Q: The target is L-fucose mutarotase, with this sequence: MLKGIPPIIQPDLLKILSEMGHGDAIVLADAHFPAESVGVRSHVIRYDGQPIEPLLDAVLQLIPLDQYTEHPVLLMDKVPGDTVDTPIWDRYRQVIDRHEPGKQAGIGMLERFAFYEEAGRSYCIVATGEQSQYANIIIRKGVIR

The starting minibinder is: SQRARDFAKLQRKARILDQALHQPGVVFADLIGALPAYNRFRQLYMTNGPQADLDEALRAFEEGFRAFEEELRRRQ

A model of the two together, with the target as the first chain:
Amino acid sequence: MLKGIPPIIQPDLLKILSEMGHGDAIVLADAHFPAESVGVRSHVIRYDGQPIEPLLDAVLQLIPLDQYTEHPVLLMDKVPGDTVDTPIWDRYRQVIDRHEPGKQAGIGMLERFAFYEEAGRSYCIVATGEQSQYANIIIRKGVIR
Amino acid sequence: SQRARDFAKLQRKARILDQALHQPGVVFADLIGALPAYNRFRQLYMTNGPQADLDEALRAFEEGFRAFEEELRRRQ
């Protein structure tokens, strides 16, 4: 436990966030996401007992969103014809708005296999216990200040 | 059309790859050629891209998918 660090951020994730350079990405993956298969070239750490929303909030306390890309936040779009409700996307917009007002409007959407490819290029995939469908989120670290 | 039929074939095989990604012991390296080629084909298809580029992406996908099938068989 460190002063100023959200308790949900354990030493392994704190190390990852510190190591990430400008433009590196981290994925917060829901329980349905094939983190080990996709993350062959990434660090894969397991947060099986944690939902994504509070983890996202904690991460955004520590790193800024990238300032040089159009979509520093990416979500996995629904496959055509899928009518699954995704209320968690609105909660993500609220978290992002709280930390970086206006950036919630710049969230990009990726088709499932494009998401896999982008996630495979990330520095780290955090495998969480989030049960919501389509809850995966990619965050690109910006320049501090 | 031929490109629509090709896209349907890719989609069916991509679903096999997706299922495999959720299986223990399958690594992304086995799929690396197939996944980028699928994404390339899809983007070209959706933007009505040149047929030669579609054909190249299809060939790359089929090659990657065959390599995936061979590796999967070898591990059994």

All structures and effects on binding described here come from prediction, not from laboratory measurement. What does the binder mutation N39R do?

A: It is predicted to improve binding greatly. In the binder's second helix, N39 touches target F113 and hydrogen bonds to E117 and the backbone of F113 and A114. Arginine trades these contacts for a salt bridge with E117, while binder D18 gains contact with target R112, and binder R42 with target P80. Pairing opposite charges probably drives the gain. This mutant becomes the baseline.

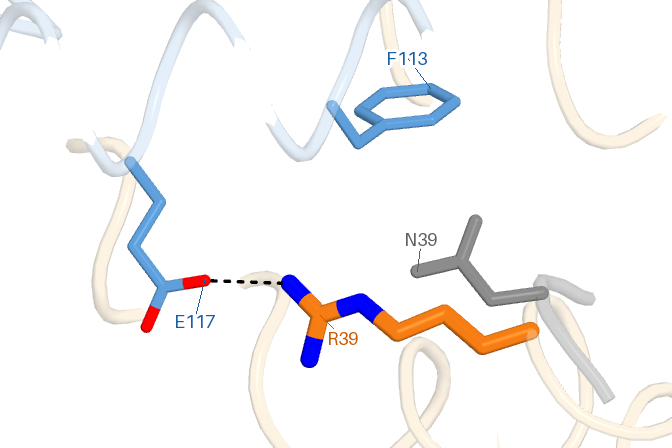
N39R beside target F113 and E117, with the old binder laid onto the new pose, the old side chain gray, the new one orange and target residues blue. Only one of the repeated predictions is pictured each time, with dashes for its possible hydrogen bonds; the text counts only contacts that most of the models share.

Q: What about F28W, earlier in that helix?

A: It underperforms in silico and is dropped. Like phenylalanine, tryptophan makes a backbone hydrogen bond with target S37 and lies against F113, Y116 and E117. Binder R42 loses target P80, however, so the larger ring may shift the helix.

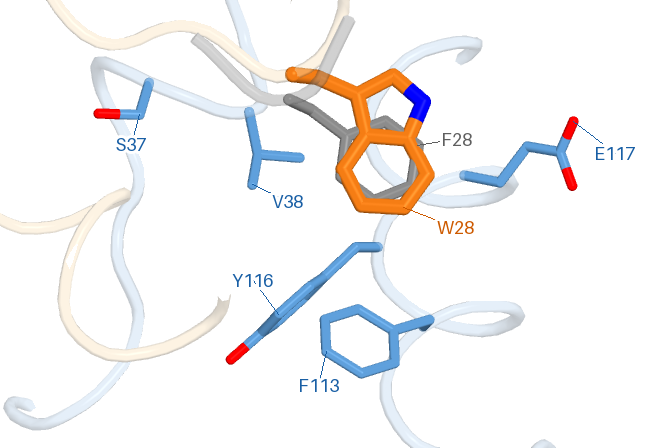
F28W with target S37, V38, F113, Y116 and E117.

Q: And A14V, in the first helix?

A: This mutant is expected to be a weaker binder, so alanine stays. Both residues touch target F113, but binder D18 loses contact with target R112. Valine's extra bulk may hold the helix away from the surface.

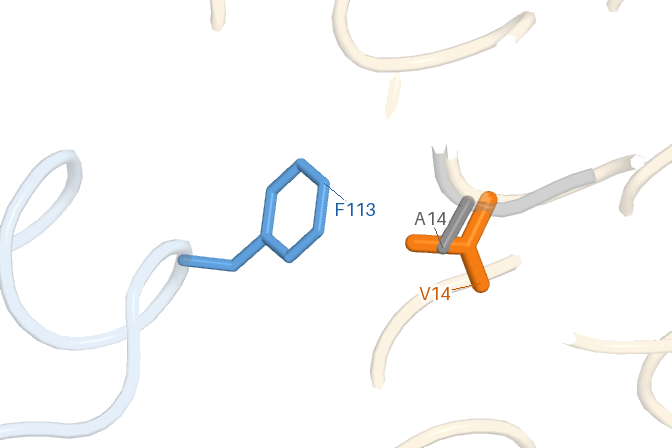
A14V beside target F113.

Q: How does R42Y fare?

A: It outperforms the baseline in silico and is carried forward with N39R. Old and new side chains both reach from the second helix to target P80 and E111, so the contacts alone don't explain the gain. A flat aromatic ring may suit the proline better than a flexible, charged chain does.

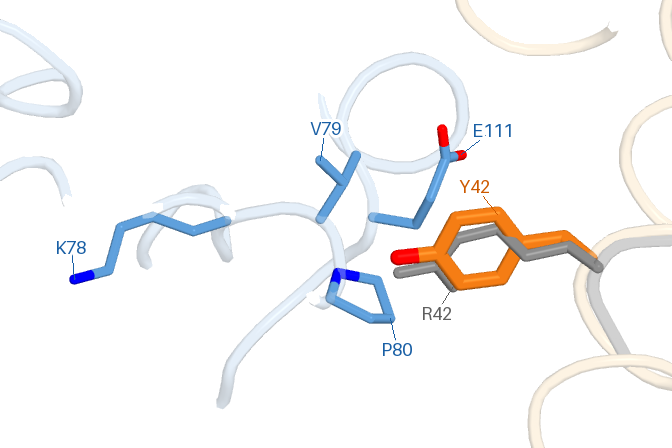
R42Y with target K78, V79, P80 and E111.

Q: What does F28W do with Y42 now in the binder?

A: It is predicted to impair binding severely and is not kept. The backbone bond to target S37 and the contacts with Y116 and E117 persist, and tryptophan adds F113. Touching more of the target need not mean a better fit, and the ring may simply be too large.

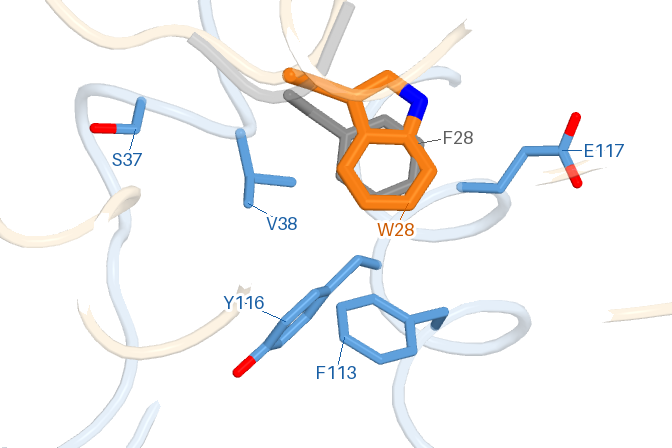
F28W among target S37, V38, F113, Y116 and E117.

Q: And the smaller side chain of F28L?

A: Predicted binding is about the same, and the baseline keeps phenylalanine. Leucine preserves the bond to target S37 and the contacts with Y116 and E117, and also reaches V38. An aromatic ring seems unnecessary here.

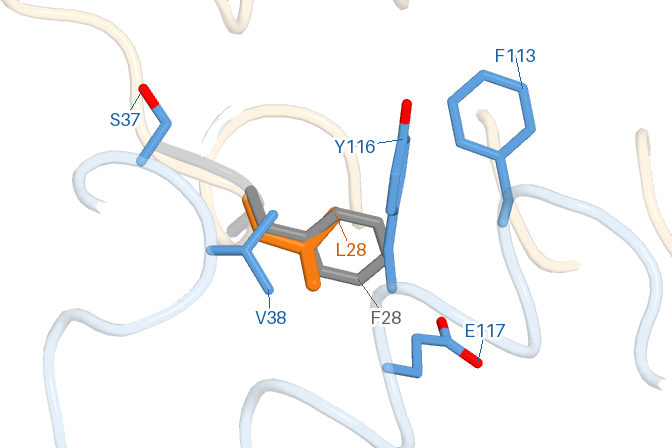
F28L with target S37, V38, F113, Y116 and E117.

Q: What happens with V26P, in the loop between the binder's helices?

A: A much weaker binder is expected, so valine stays. Its backbone hydrogen bond to target S37 disappears, as does that of binder F28. Binder V27 and L31 lose target V40 and F113, respectively, though binder R39 gains target A114. Proline lacks an amide hydrogen and restricts the backbone, which probably spoils the loop's fit.

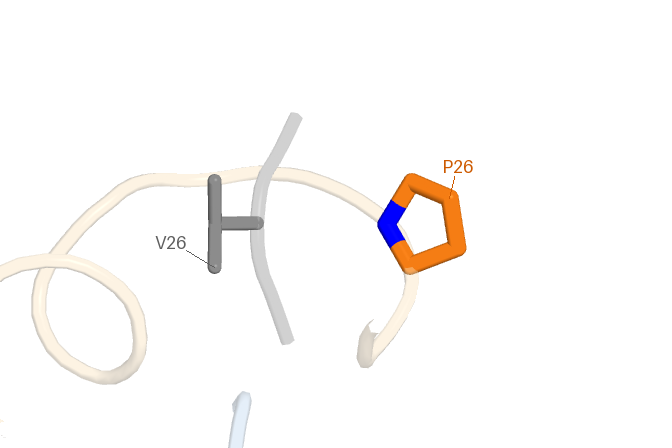
V26P, with the old binder laid onto the new pose and no target residue close enough to draw.

Q: How about R39V?

A: It underperforms by a wide margin in silico, and arginine is retained. The salt bridge with target E117 is gone, and the short, uncharged valine makes no lasting contact. This supports the idea that the charge pair matters.

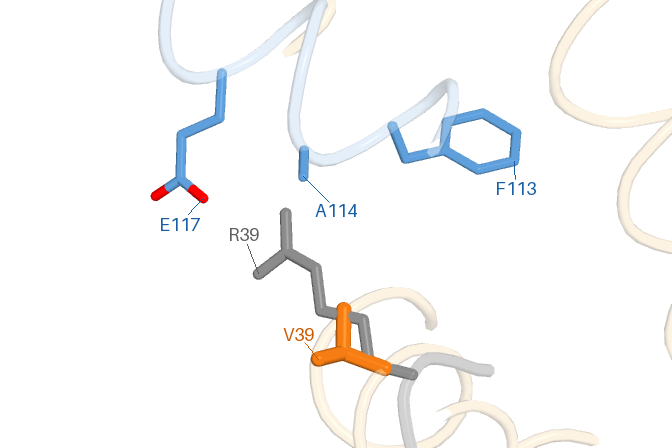
R39V with target F113, A114 and E117.

Q: What does I32A do?

A: It is predicted to improve binding, and joins N39R/R42Y in the baseline. Neither isoleucine nor alanine at this second-helix position is in steady contact with the target, so the contacts offer no explanation.

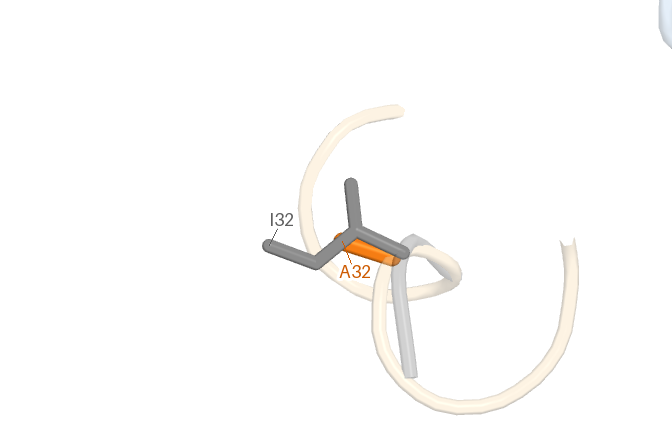
I32A, with no target residue near enough to draw.

Q: How does F28L compare with this baseline?

A: The two are roughly level in silico, so phenylalanine remains. Leucine exchanges contact with target F113 for V38 while keeping S37, Y116 and E117. Either hydrophobic side chain appears to fill the site adequately.

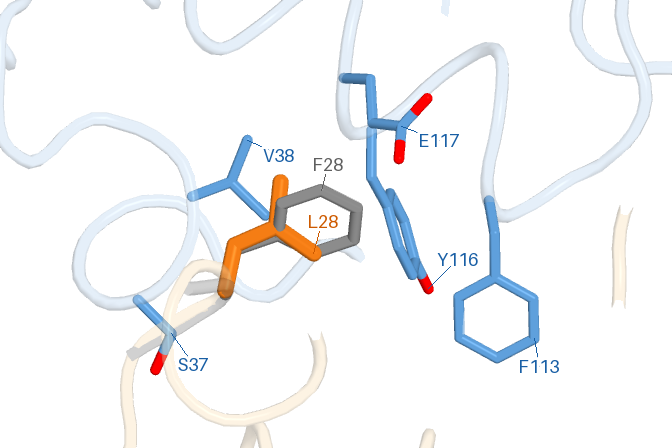
F28L among target S37, V38, F113, Y116 and E117.

Q: And L21E, in the first helix?

A: This mutation is predicted to impair binding sharply and is discarded. Leucine nestles against target P34, S37 and Y116, with a backbone hydrogen bond to S37. With glutamate, the binder cannot be placed reliably, so its contacts are unknown. Burying a charge between proline and tyrosine rings is probably costly.

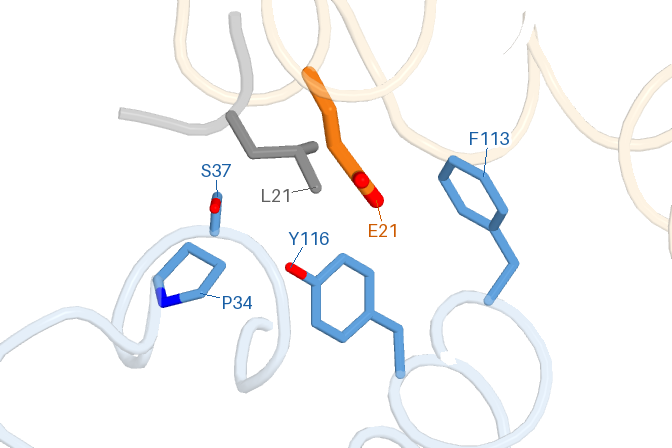
L21E with target P34, S37, F113 and Y116.

Q: What comes of F28R?

A: The mutant is expected to be a far weaker binder and is set aside. Arginine keeps the backbone bond to target S37 and touches Y116 and E117, but loses F113 and forms no salt bridge. Binder Y45 also loses target P80. Despite the nearby glutamate, this site seems to prefer a nonpolar side chain.

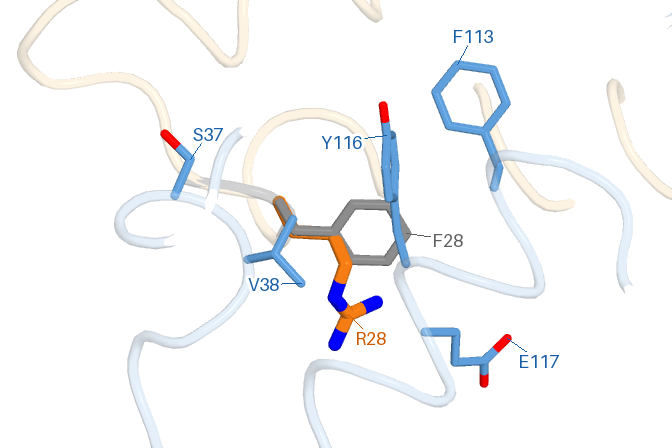
F28R with target S37, V38, F113, Y116 and E117.

Q: And F28Y?

A: It underperforms in silico, leaving the baseline unchanged. Tyrosine retains target S37, Y116 and E117, but hydrogen bonds to the backbone of F113 instead of resting against that residue. Binder Y45 loses target P80. The new bond may not repay the cost of fitting in a polar hydroxyl.

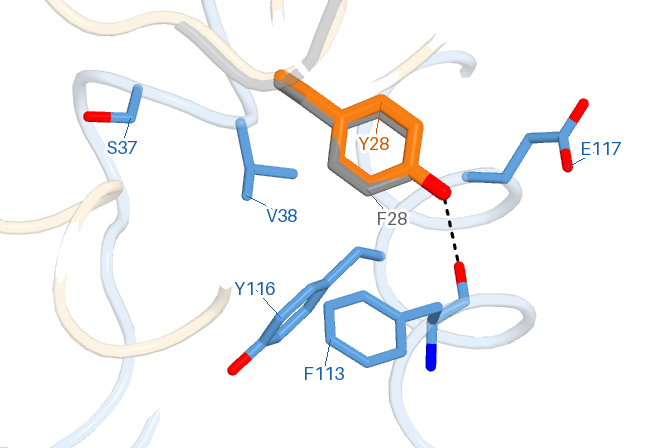
F28Y with target S37, V38, F113, Y116 and E117.

Q: What about L35I, in the second helix?

A: It is predicted to impair binding, so leucine stays. Both isomers touch target F113, but binder L31 loses that ring and binder Y45 loses target P80, while binder R39 gains target A114. Branching closer to the backbone may alter how the helix sits.

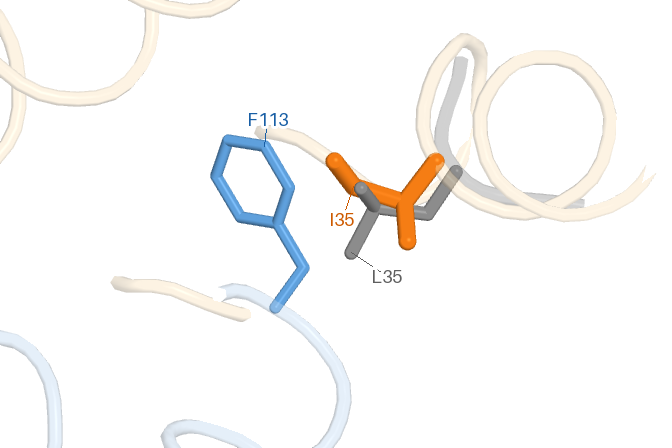
L35I beside target F113.

Q: How does L21G fare?

A: It underperforms heavily in silico and is not adopted. Glycine removes the side chain that meets target P34, S37 and Y116, and no dependable arrangement of the complex emerges. Lost hydrophobic contact and a floppier helix could both contribute.

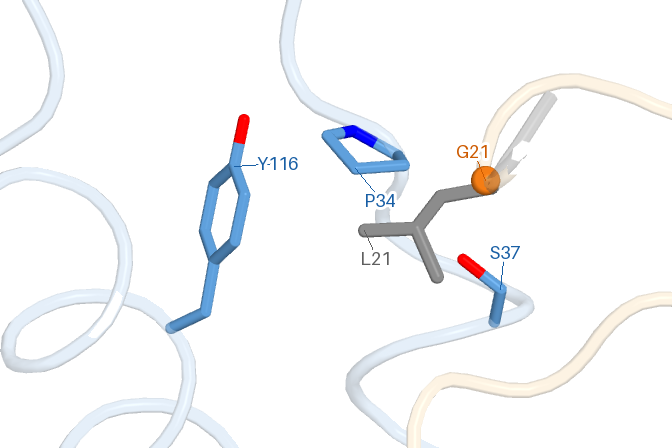
L21G with target P34, S37 and Y116.

Q: What does A14I do?

A: A weaker binder is expected, and alanine is kept. Isoleucine still touches target F113, but binder F28 loses that ring and binder Y45 loses target P80. Together with A14V, this suggests there is little room for a branched side chain.

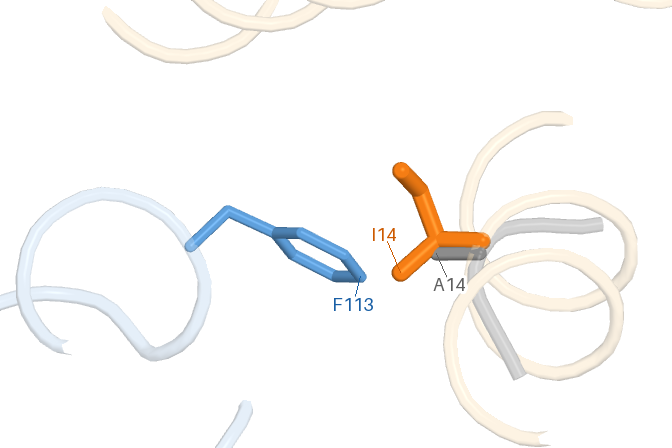
A14I beside target F113.

Q: And Y42L?

A: Predicted binding hardly changes, so tyrosine remains. Leucine keeps target E111 but loses P80, as does binder Y45. Neither the ring nor its proline contact seems essential, then, and the earlier gain from R42Y may owe more to replacing arginine with an uncharged, largely hydrophobic residue.

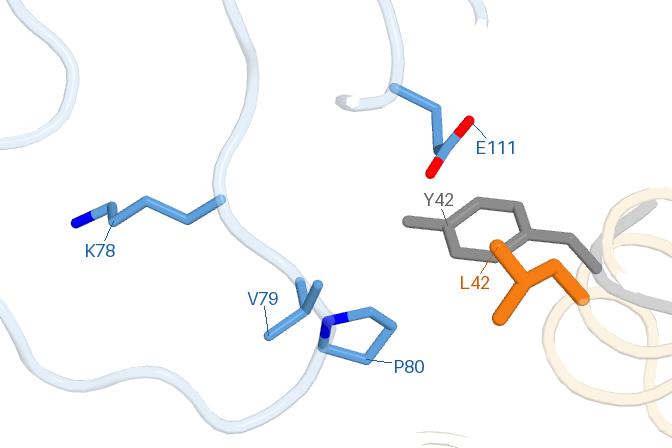
Y42L with target K78, V79, P80 and E111.

Q: What happens with Y38M, one helical turn away?

A: This mutation is predicted to impair binding and is left out. Tyrosine lies against target E111 and F113 and hydrogen bonds to E111, whereas methionine keeps only F113. Binder L17 gains target F113, but binder Y42 and Y45 both lose target P80. The hydroxyl's bond to the glutamate may help position this stretch of helix.

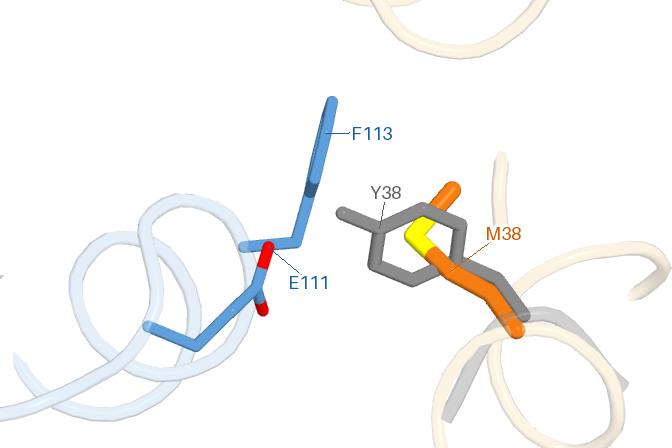
Y38M with target E111 and F113.

Q: How about L21T?

A: The mutant is expected to be a much weaker binder, so leucine is retained. Threonine keeps target P34 and the backbone bond to S37, but no longer fits snugly against S37 or Y116. Binder V26 loses its bond to target S37, and binder Y45 loses target P80. As with glutamate and glycine, leucine's hydrophobic bulk seems to be what is missing.

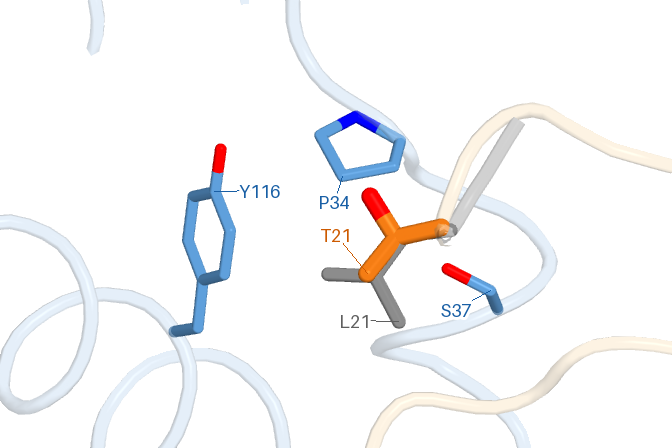
L21T with target P34, S37 and Y116.

Q: Which design comes out best overall?

A: The I32A/N39R/R42Y mutant, which far outperforms the start in silico and has a confidently predicted interface. Its sequence is: SQRARDFAKLQRKARILDQALHQPGVVFADLAGALPAYRRFYQLYMTNGPQADLDEALRAFEEGFRAFEEELRRRQ

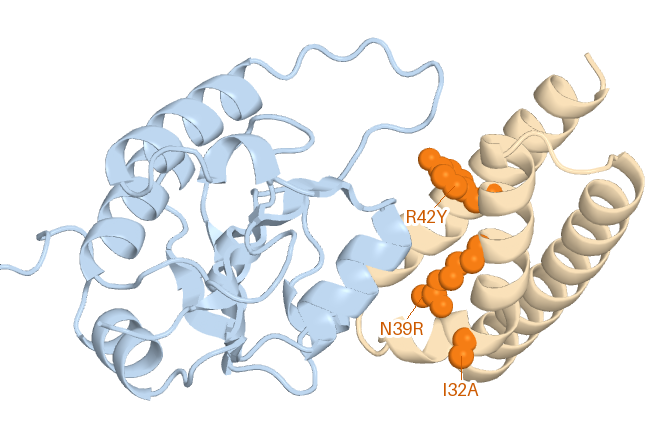
The whole final complex, with the target pale blue, the binder pale orange and the side chains that differ from the start as orange spheres.

Q: What does this target want from a binder?

A: The predictions favor hydrophobic cover for target F113, Y116 and P34. On the binder, that means a small alanine at 14, leucines at 21 and 35, and phenylalanine or leucine at 28. Position 42 does about as well with leucine as with tyrosine, and alanine is preferred to isoleucine at 32 for reasons the contacts don't reveal.

Around that patch, they favor well-placed polar bonds: binder R39 with target E117, binder Y38 with target E111, and backbone hydrogen bonds linking binder V26 and F28 to target S37. Binder D18 also bonds to target R112 and Y116, and binder H22 to the backbone of target H32, though no mutant tests either position.

The predictions argue against proline at binder position 26, valine or isoleucine at 14, isoleucine at 35, methionine at 38, and tryptophan, tyrosine or arginine at 28. They also strongly disfavor a short, neutral residue at 39 and a small, polar or charged one at 21.